Biochemist: The target is a bacterial phosphoribosyl-AMP cyclohydrolase, with this sequence: MTTKSINQDRLWIEQLKFDDRGLIPAIAQDDKDGAVLMMAWMNRESLERTLDTREAHYWSRSRQELWHKGATSGHIQKVKSIAYDCDGDTILLKIDQVGDVACHTGARSCFFNQVP

The starting design is a 94-residue minibinder: LEEELARLMAEHRKNVPRYLADMRQLAARRAQRRQAVVAQAGGQSAAEVQRALAVADGDFEDAAVDYDDMYFEQYGMMREEWLRLMALQALLHQ

Predicted starting complex, target first:
Amino acid sequence: MTTKSINQDRLWIEQLKFDDRGLIPAIAQDDKDGAVLMMAWMNRESLERTLDTREAHYWSRSRQELWHKGATSGHIQKVKSIAYDCDGDTILLKIDQVGDVACHTGARSCFFNQVP
Amino acid sequence: LEEELARLMAEHRKNVPRYLADMRQLAARRAQRRQAVVAQAGGQSAAEVQRALAVADGDFEDAAVDYDDMYFEQYGMMREEWLRLMALQALLHQ
């Protein structure tokens, strides 16, 4: 659906294939240079909250709650655009990572271990 | 409390000790970061120091979510056992 209306702004969500737990994987990619920063899981609520705020919200399976990445630190992930893959089973978030730290180790990206 | 923790450790001989060790290390890194913020506070107001501490604490809160999900999802712990471990950890570390 490329036509925008209040009733159809989020109809594309119905094309997504959430798994049997109501979850879909989401990849966070830096909008500036395409670096993949992290991967996490979303449900419909976290996706809708992300759309409402333009800040990435994930779902923590262990805690069964929304995870507003960076809400306490200020290192939020500002969402610039959203895409999903051809099968509808993976979300791509293009983000601006405030503070340039997405990984709990302090690194910009969680994908820093290079296979030789 | 200690008896239940020992039971969980016996049932999850690798994952519970690893999780607890990771959480202790995370807490130690948080304490070191907080000390560094305070030690480097020359010329800063109390409000500025508190904001820097809140930034550091928030980053470690996100890190804890990552570790919790990793151990919950990847190491086969039942959800009920996981919830009890989280409750016990919170009581032990307050």
């Amino acid at each position: 659906m490329t036509t925008k209306s209040i009733n159809q702004d989020r109809l594309w969500i119905e094309q997504l294939k959430f798994d049997d737990r109501g979850l879909i994987p989401a990849i966070a990619q830096d909008d500036k240079d395409g670096a993949v920063l992290m991967m996490a899981w979303m449900n419909r609520e976290s996706l809708e909250r992300t759309l409402d705020t333009r800040e990435a919200h994930y779902w923590s399976r262990s805690r069964q709650e929304l995870w507003h990445k960076g809400a306490t630190s200020g290192h939020i992930q500002k969402v610039k655009s959203i895409a999903y893959d051809c099968d509808g089973d993976t979300i791509l978030l293009k983000i601006d990572q405030v503070g340039d730290v997405a990984c709990h180790t302090g690194a910009r990206s969680c994908f820093f271990n290079q296979v030789p | 409390l200690e008896e239940e923790l020992a039971r969980l450790m016996a049932e999850h001989r690798k994952n519970v000790p690893r999780y607890l060790a990771d959480m202790r290390q995370l807490a130690a890194r948080r304490a070191q970061r907080r000390q560094a913020v305070v030690a480097q506070a020359g010329g800063q107001s109390a409000a500025e120091v508190q904001r820097a501490l809140a930034v550091a604490d928030g980053d470690f809160e996100d890190a804890a979510v990552d570790y919790d999900d990793m151990y919950f999802e990847q190491y086969g712990m039942m959800r009920e056992e996981w919830l009890r471990l989280m409750a016990l950890q919170a009581l032990l570390h307050q």

Where do they meet?

Structural biologist: The binder's second helix lies across target residues S60 to H75 and beside target H104, while the following loop and third helix reach target R61 to Q64. All structures and binding effects here are computed rather than measured. Each design adds binder mutations to the template, the best design so far, and is compared with it.

Biochemist: Is G58H/V65L predicted to improve or spoil binding?

Structural biologist: It is predicted to spoil it badly. Binder G58 grazes target T72 and S73, and binder V65 rests against target R63 and W67. Both replacements are larger and may crowd the interface, but the design cannot be placed reliably, so that is an inference.

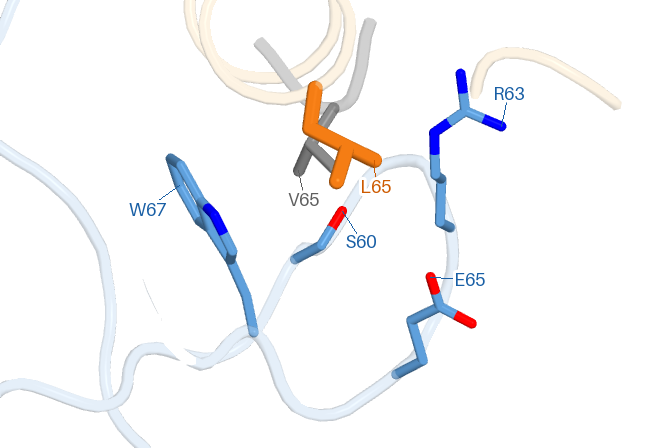
V65L near target S60, R63, E65 and W67, with the old side chain gray, the new one orange and target residues blue. Dashes in these pictures mark polar contacts in a single prediction; some don't hold up in repeat predictions, and the text doesn't count them.

Biochemist: Where does D59A/V65Y land relative to the template?

Structural biologist: Below it in the predictions. Alanine cannot make the hydrogen bonds from binder D59 to target S73 and H75, and tyrosine puts a large ring where valine fits. The new arrangement is uncertain, and either mutation could be responsible.

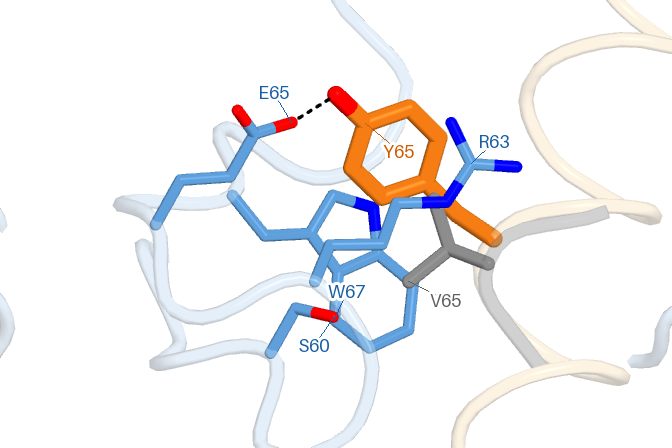
V65Y beside target S60, R63, E65 and W67.

Biochemist: In what direction, if any, would D69T/W82R move predicted binding?

Structural biologist: Downward. Binder D69 hydrogen-bonds to target S60 and S62, and binder W82, in the third helix, leans on target S62 and bonds to its backbone. No dependable structure emerges, but replacing both partners of that serine plausibly loosens this end of the interface.

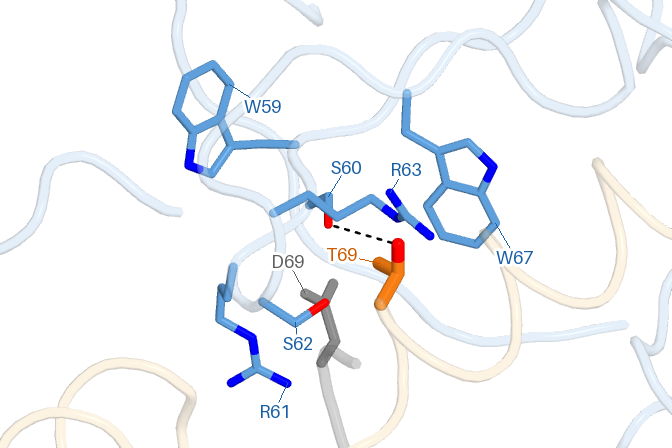
D69T with target W59, S60, R61, S62, R63 and W67.

Biochemist: Would A54R be expected to bind better or worse than the template?

Structural biologist: Better, so it becomes the template. This second-helix alanine skims target T72, and arginine only skims target T72 and S73. Elsewhere, binder D66 loses its packing against target H104, and the backbone of binder D69 loses a hydrogen bond to target S62. The contacts don't explain the gain.

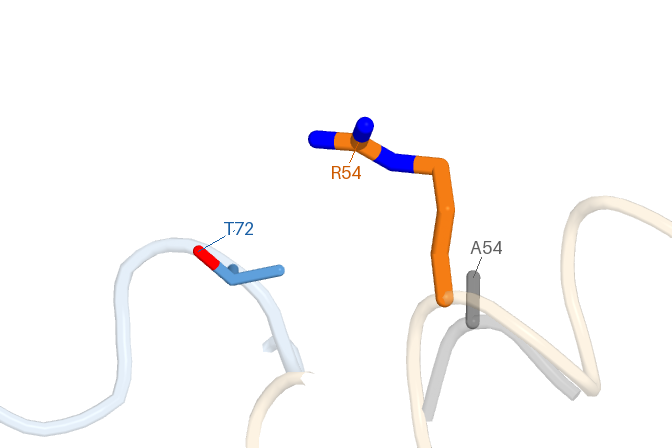
A54R next to target T72.

Biochemist: What is the expected binding outcome of D62L/Y67N?

Structural biologist: Probably greatly diminished binding. Binder D62 hydrogen-bonds to target W67 and the backbone of target G70, which leucine's side chain cannot do. Binder Y67 lies against target H104, and asparagine offers less surface there. The design has no trustworthy placement, and the two effects cannot be separated.

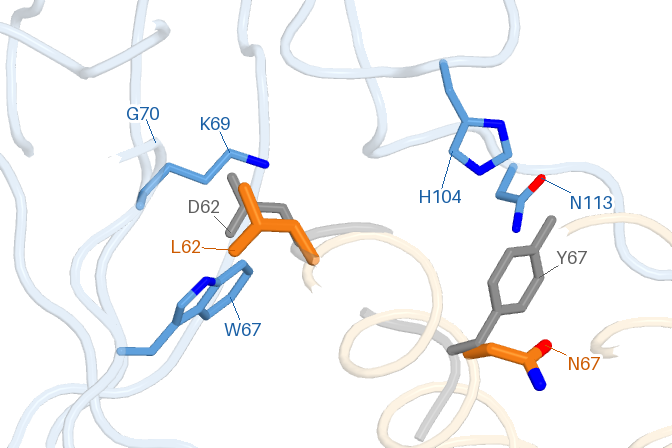
D62L/Y67N laid onto the template's pose, with target W67, K69, G70 and H104.

Biochemist: Would R54E hurt the binder's modelled grip?

Structural biologist: No, predicted binding holds about steady, and the template keeps R54. Glutamate brushes target T72 and S73 just as arginine does. Since opposite charges fare alike, charge seems unimportant at this edge of the site.

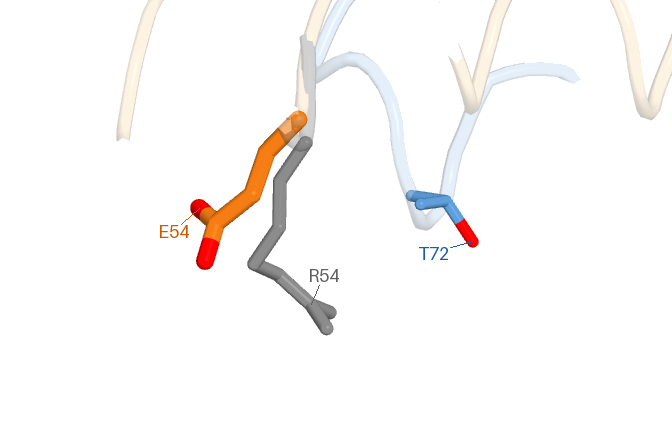
R54E next to target T72.

Biochemist: Does E73K tend to improve or spoil computed binding?

Structural biologist: It tends to spoil it. Binder E73, in the loop after the second helix, rests against target R61. Lysine would bring a positive charge beside that arginine, so repulsion is a reasonable guess, though no reliable structure confirms it.

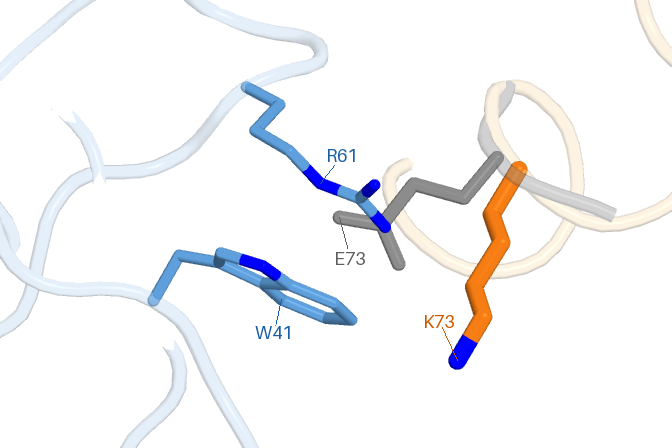
E73K with target W41 and R61.

Biochemist: Where does D62E/E73A fall against the template?

Structural biologist: Far below it, by prediction. Glutamate keeps the charge of binder D62 but adds a carbon, which may misalign its hydrogen bonds to target W67 and G70. Alanine also trims the side chain touching target R61. How this design sits is unresolved.

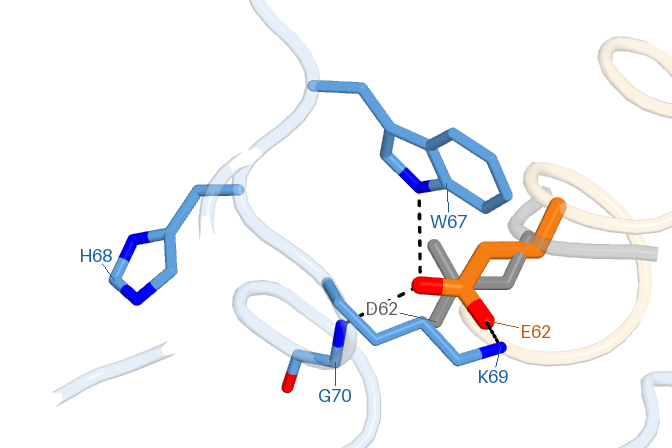
D62E among target W67, H68, K69 and G70.

Biochemist: Which way, if any, would L26A/A64E move predicted binding?

Structural biologist: Sharply downward. Binder L26 reaches from the first helix to target H104, while binder A64 hardly meets target R63. Shrinking the leucine could remove support at the histidine, but the mutations come together and give no credible complex to inspect.

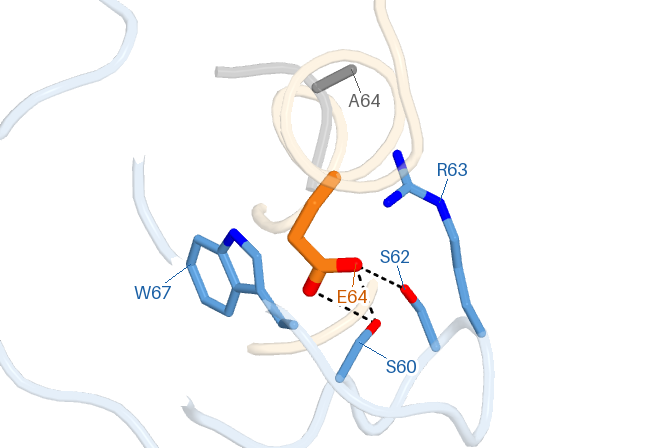
A64E near target S60, S62, R63 and W67.

Biochemist: Is D66M/E73G predicted to bind better or worse than the template?

Structural biologist: Better, and both mutations carry forward. Binder D66 packs only against target W67, whereas methionine reaches target M38, W67 and H104. A flexible, nonpolar chain probably suits that patch better than a carboxylate does.

Glycine leaves only glancing contacts with target R21, R61 and S62. Meanwhile binder D69 trades its bonds to the side chains of target S60 and S62 for more contact with target R61. Neither mutation can take sole credit.

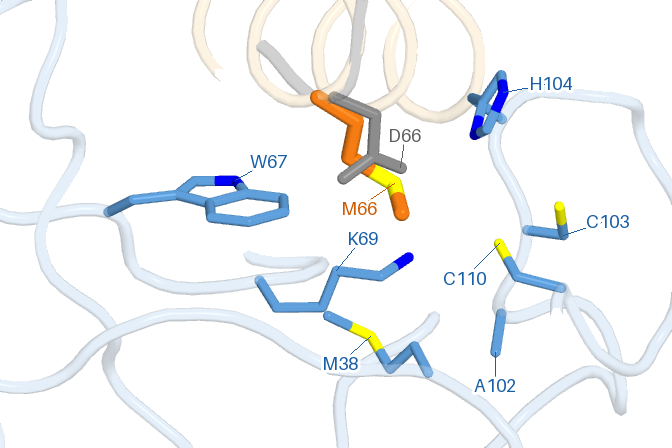
D66M with target M38, W67, C103 and H104.

Biochemist: What binding outcome is expected of R18A?

Structural biologist: Probably unchanged binding, so the template stays. Neither residue at this first-helix position has a lasting contact with the target. Binder M66 picks up target C103 and binder D69 regains target S60, without evident benefit.

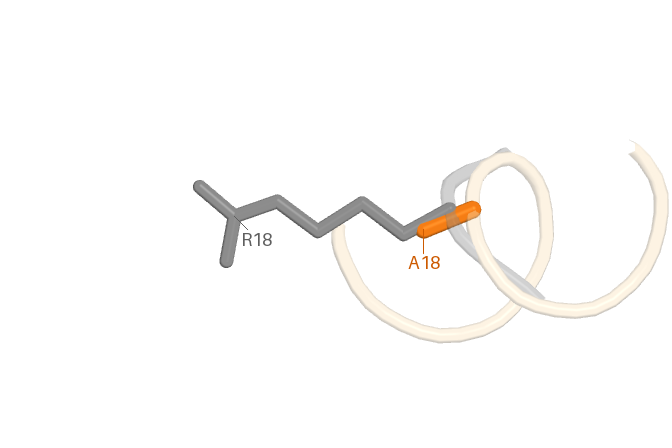
R18A, with no target residue close enough to be drawn.

Biochemist: Would A64R/D69F hurt the predicted grip?

Structural biologist: Yes, severely. Binder D69 forms a salt bridge with target R61 and hydrogen-bonds to the backbone of target R61 and S62, and a phenyl ring can do neither. Arginine at binder position 64 might also repel target R63. Both are inferences, as the binder finds no convincing position.

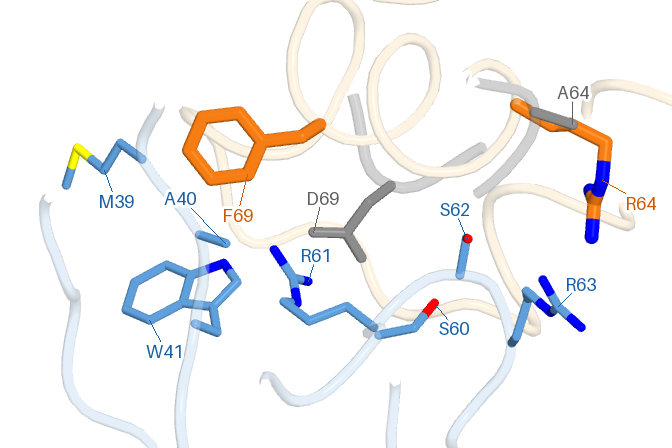
A64R/D69F near target W41, S60, R61, S62 and R63.

Biochemist: Is G58Y/D62A/R79H expected to improve or spoil binding?

Structural biologist: To spoil it greatly. Tyrosine adds bulk near target T72 and S73, and alanine removes the carboxylate that engages target W67, K69 and G70. Binder R79 bonds to target S62 backbone to backbone, so histidine's effect is harder to anticipate. The bound arrangement is unclear, and any of the three may contribute.

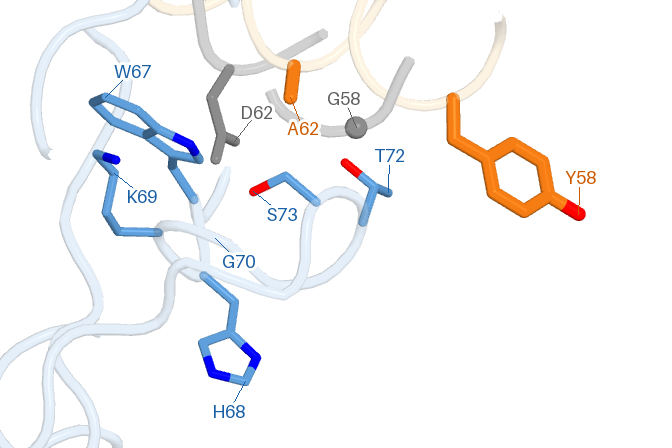
G58Y/D62A with target W67, K69, G70, T72 and S73.

Biochemist: Where does A64E/D69E/M78R land relative to the template?

Structural biologist: Far above it in the predictions, making it the new template. Binder E69 keeps the salt bridge to target R61 and the bonds to the backbone of target R61 and S62, and adds hydrogen bonds to the side chains of target S60 and S62. Its extra length may let it satisfy them all at once.

In the binder's loop, R78 lies against target Q64 as methionine does, but also bonds to the backbone of target R63. Binder E64 only grazes that arginine. Elsewhere, binder M66 gains target C103 and binder G73 bonds to target R61, while binder D62 loses its salt bridge to target K69. The gain belongs to the three mutations together.

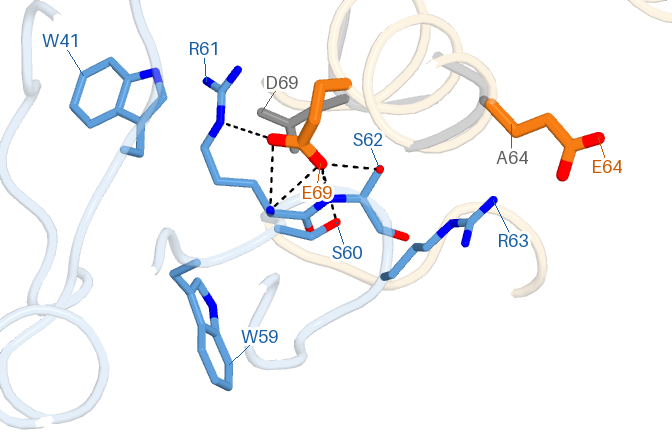
A64E/D69E beside target W59, S60, R61, S62 and R63.

Biochemist: In what direction would Q74L/G76D move computed binding?

Structural biologist: Steeply downward, despite new contacts. Binder G76 barely reaches target R21 and Q64, whereas aspartate forms a salt bridge with the first and a hydrogen bond with the second. Leucine, like the glutamine it replaces, just brushes target R61. However, the backbones of binder E69 and R79 lose their bonds to target S62, and binder R79 nears the like charge of target R63. Those costs apparently outweigh the additions.

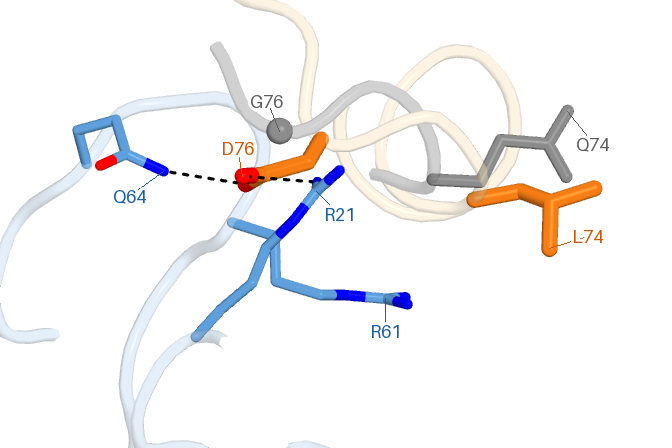
Q74L/G76D with target R21, R61 and Q64.

Biochemist: Would G76P be expected to bind better or worse?

Structural biologist: Much worse than the template. Proline skims target R21 and Q64 as glycine does, but the backbone of binder E69 again loses its bond to target S62. The loop may need a conformation that glycine adopts easily, which would fit the aspartate result too.

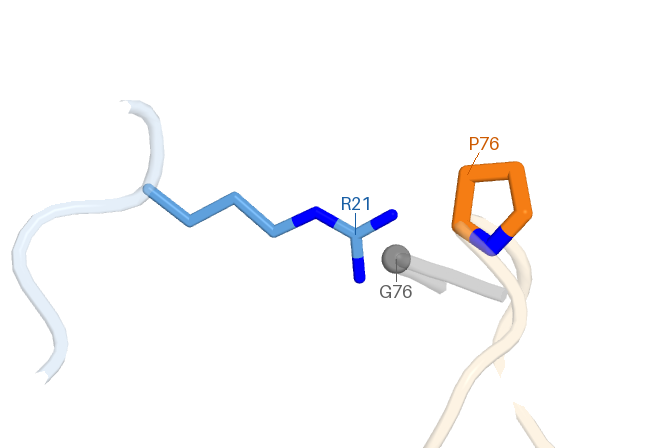
G76P near target R21.

Biochemist: What is the expected outcome of L26Q/E69D?

Structural biologist: Much weaker predicted binding. The shorter aspartate still bonds to target S60, but loses the salt bridge to target R61 and the bond to the side chain of target S62. The binder shifts, and its G73 lets go of target R61. That suggests reach matters, although glutamine also gives up binder L26's light contact with target H104.

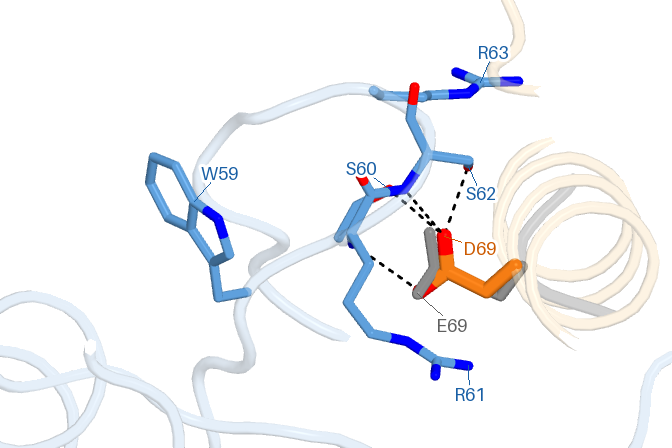
E69D among target W59, S60, R61, S62 and R63.

Biochemist: Would D62E/Y75E hurt the modelled grip?

Structural biologist: Yes, it is predicted to weaken greatly. Binder E62 keeps the hydrogen bonds to target W67 and G70 and adds a salt bridge to target K69. Yet binder V55 and D59 lose contacts with target S73, and the bond to target T72 passes from binder E61 to the backbone of binder G58. The longer chain may displace that stretch of helix. Y75E also removes a faint contact with target R21 and could share the blame.

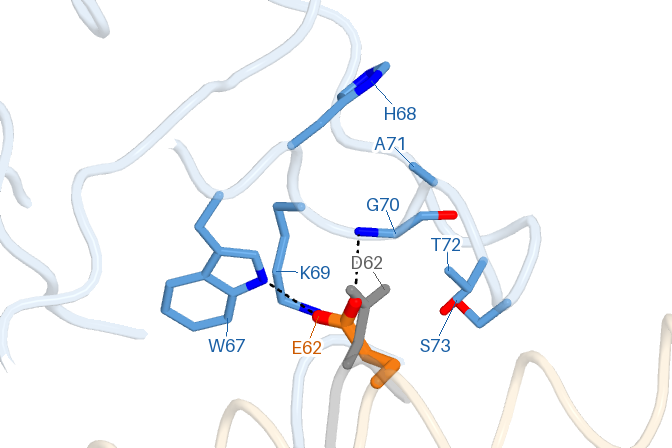
D62E with target W67, K69, G70, T72 and S73.

Biochemist: Does R54A/D62L/Q74R tend to improve or spoil predicted binding?

Structural biologist: It spoils it badly. Leucine again removes the carboxylate that bonds to target W67 and G70. R54A undoes an earlier gain near target T72, and Q74R puts positive charge near target R21 and R61. With no reliable complex, their shares are unknown.

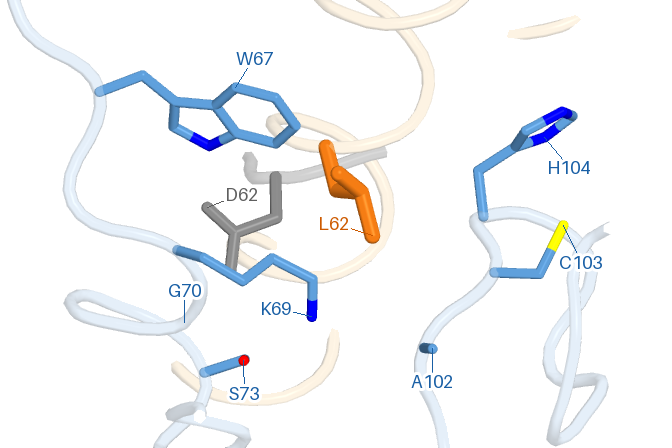
D62L near target W67, K69, G70, S73 and H104.

Biochemist: Which design ranks highest overall?

Structural biologist: The one carrying A54R/A64E/D66M/D69E/E73G/M78R. It is predicted to bind far better than the start, with a confidently modelled interface. Its sequence is: LEEELARLMAEHRKNVPRYLADMRQLAARRAQRRQAVVAQAGGQSAAEVQRALRVADGDFEDAEVMYDEMYFGQYGMRREEWLRLMALQALLHQ

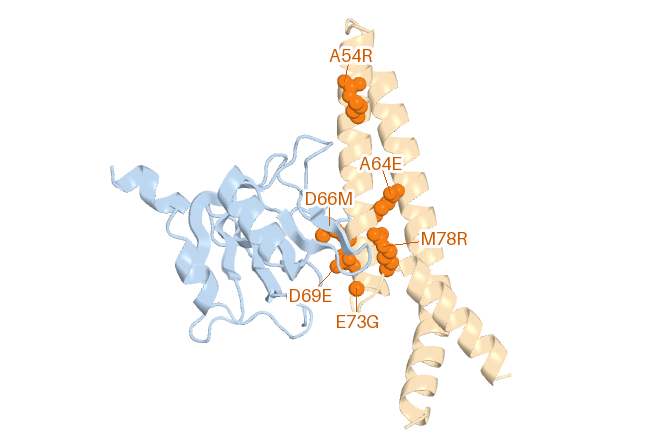
The whole final complex, with the target pale blue, the binder pale orange and side chains that differ from the start as orange spheres.

Biochemist: So what does this target want from a binder?

Structural biologist: The predictions favor a second helix with well-placed acids around a nonpolar center. Binder D59 serves target S73 and H75, binder E61 serves target T72, and binder D68 pairs with target R63. Length appears to matter as well as charge: aspartate is favored at binder 62, against target W67 and G70, and glutamate at binder 69, against target S60 to S62.

In the center, they favor compact binder V65 against target R63 and W67, flexible binder M66 across target M38, W67, C103 and H104, and binder A63 and Y67 against that histidine, with binder L26 nearby. The binder's loop does best with glycines at 73 and 76 and arginine at 78, while binder 54 accepts a long polar chain of either charge.

They disfavor bulk at binder 58 and 65, losing the acid at binder 62 or 69, lysine at binder 73, proline at binder 76, and new salt bridges bought at the cost of existing hydrogen bonds. Most of these preferences come from combined mutations, so they are firmer for the combinations than for any single residue.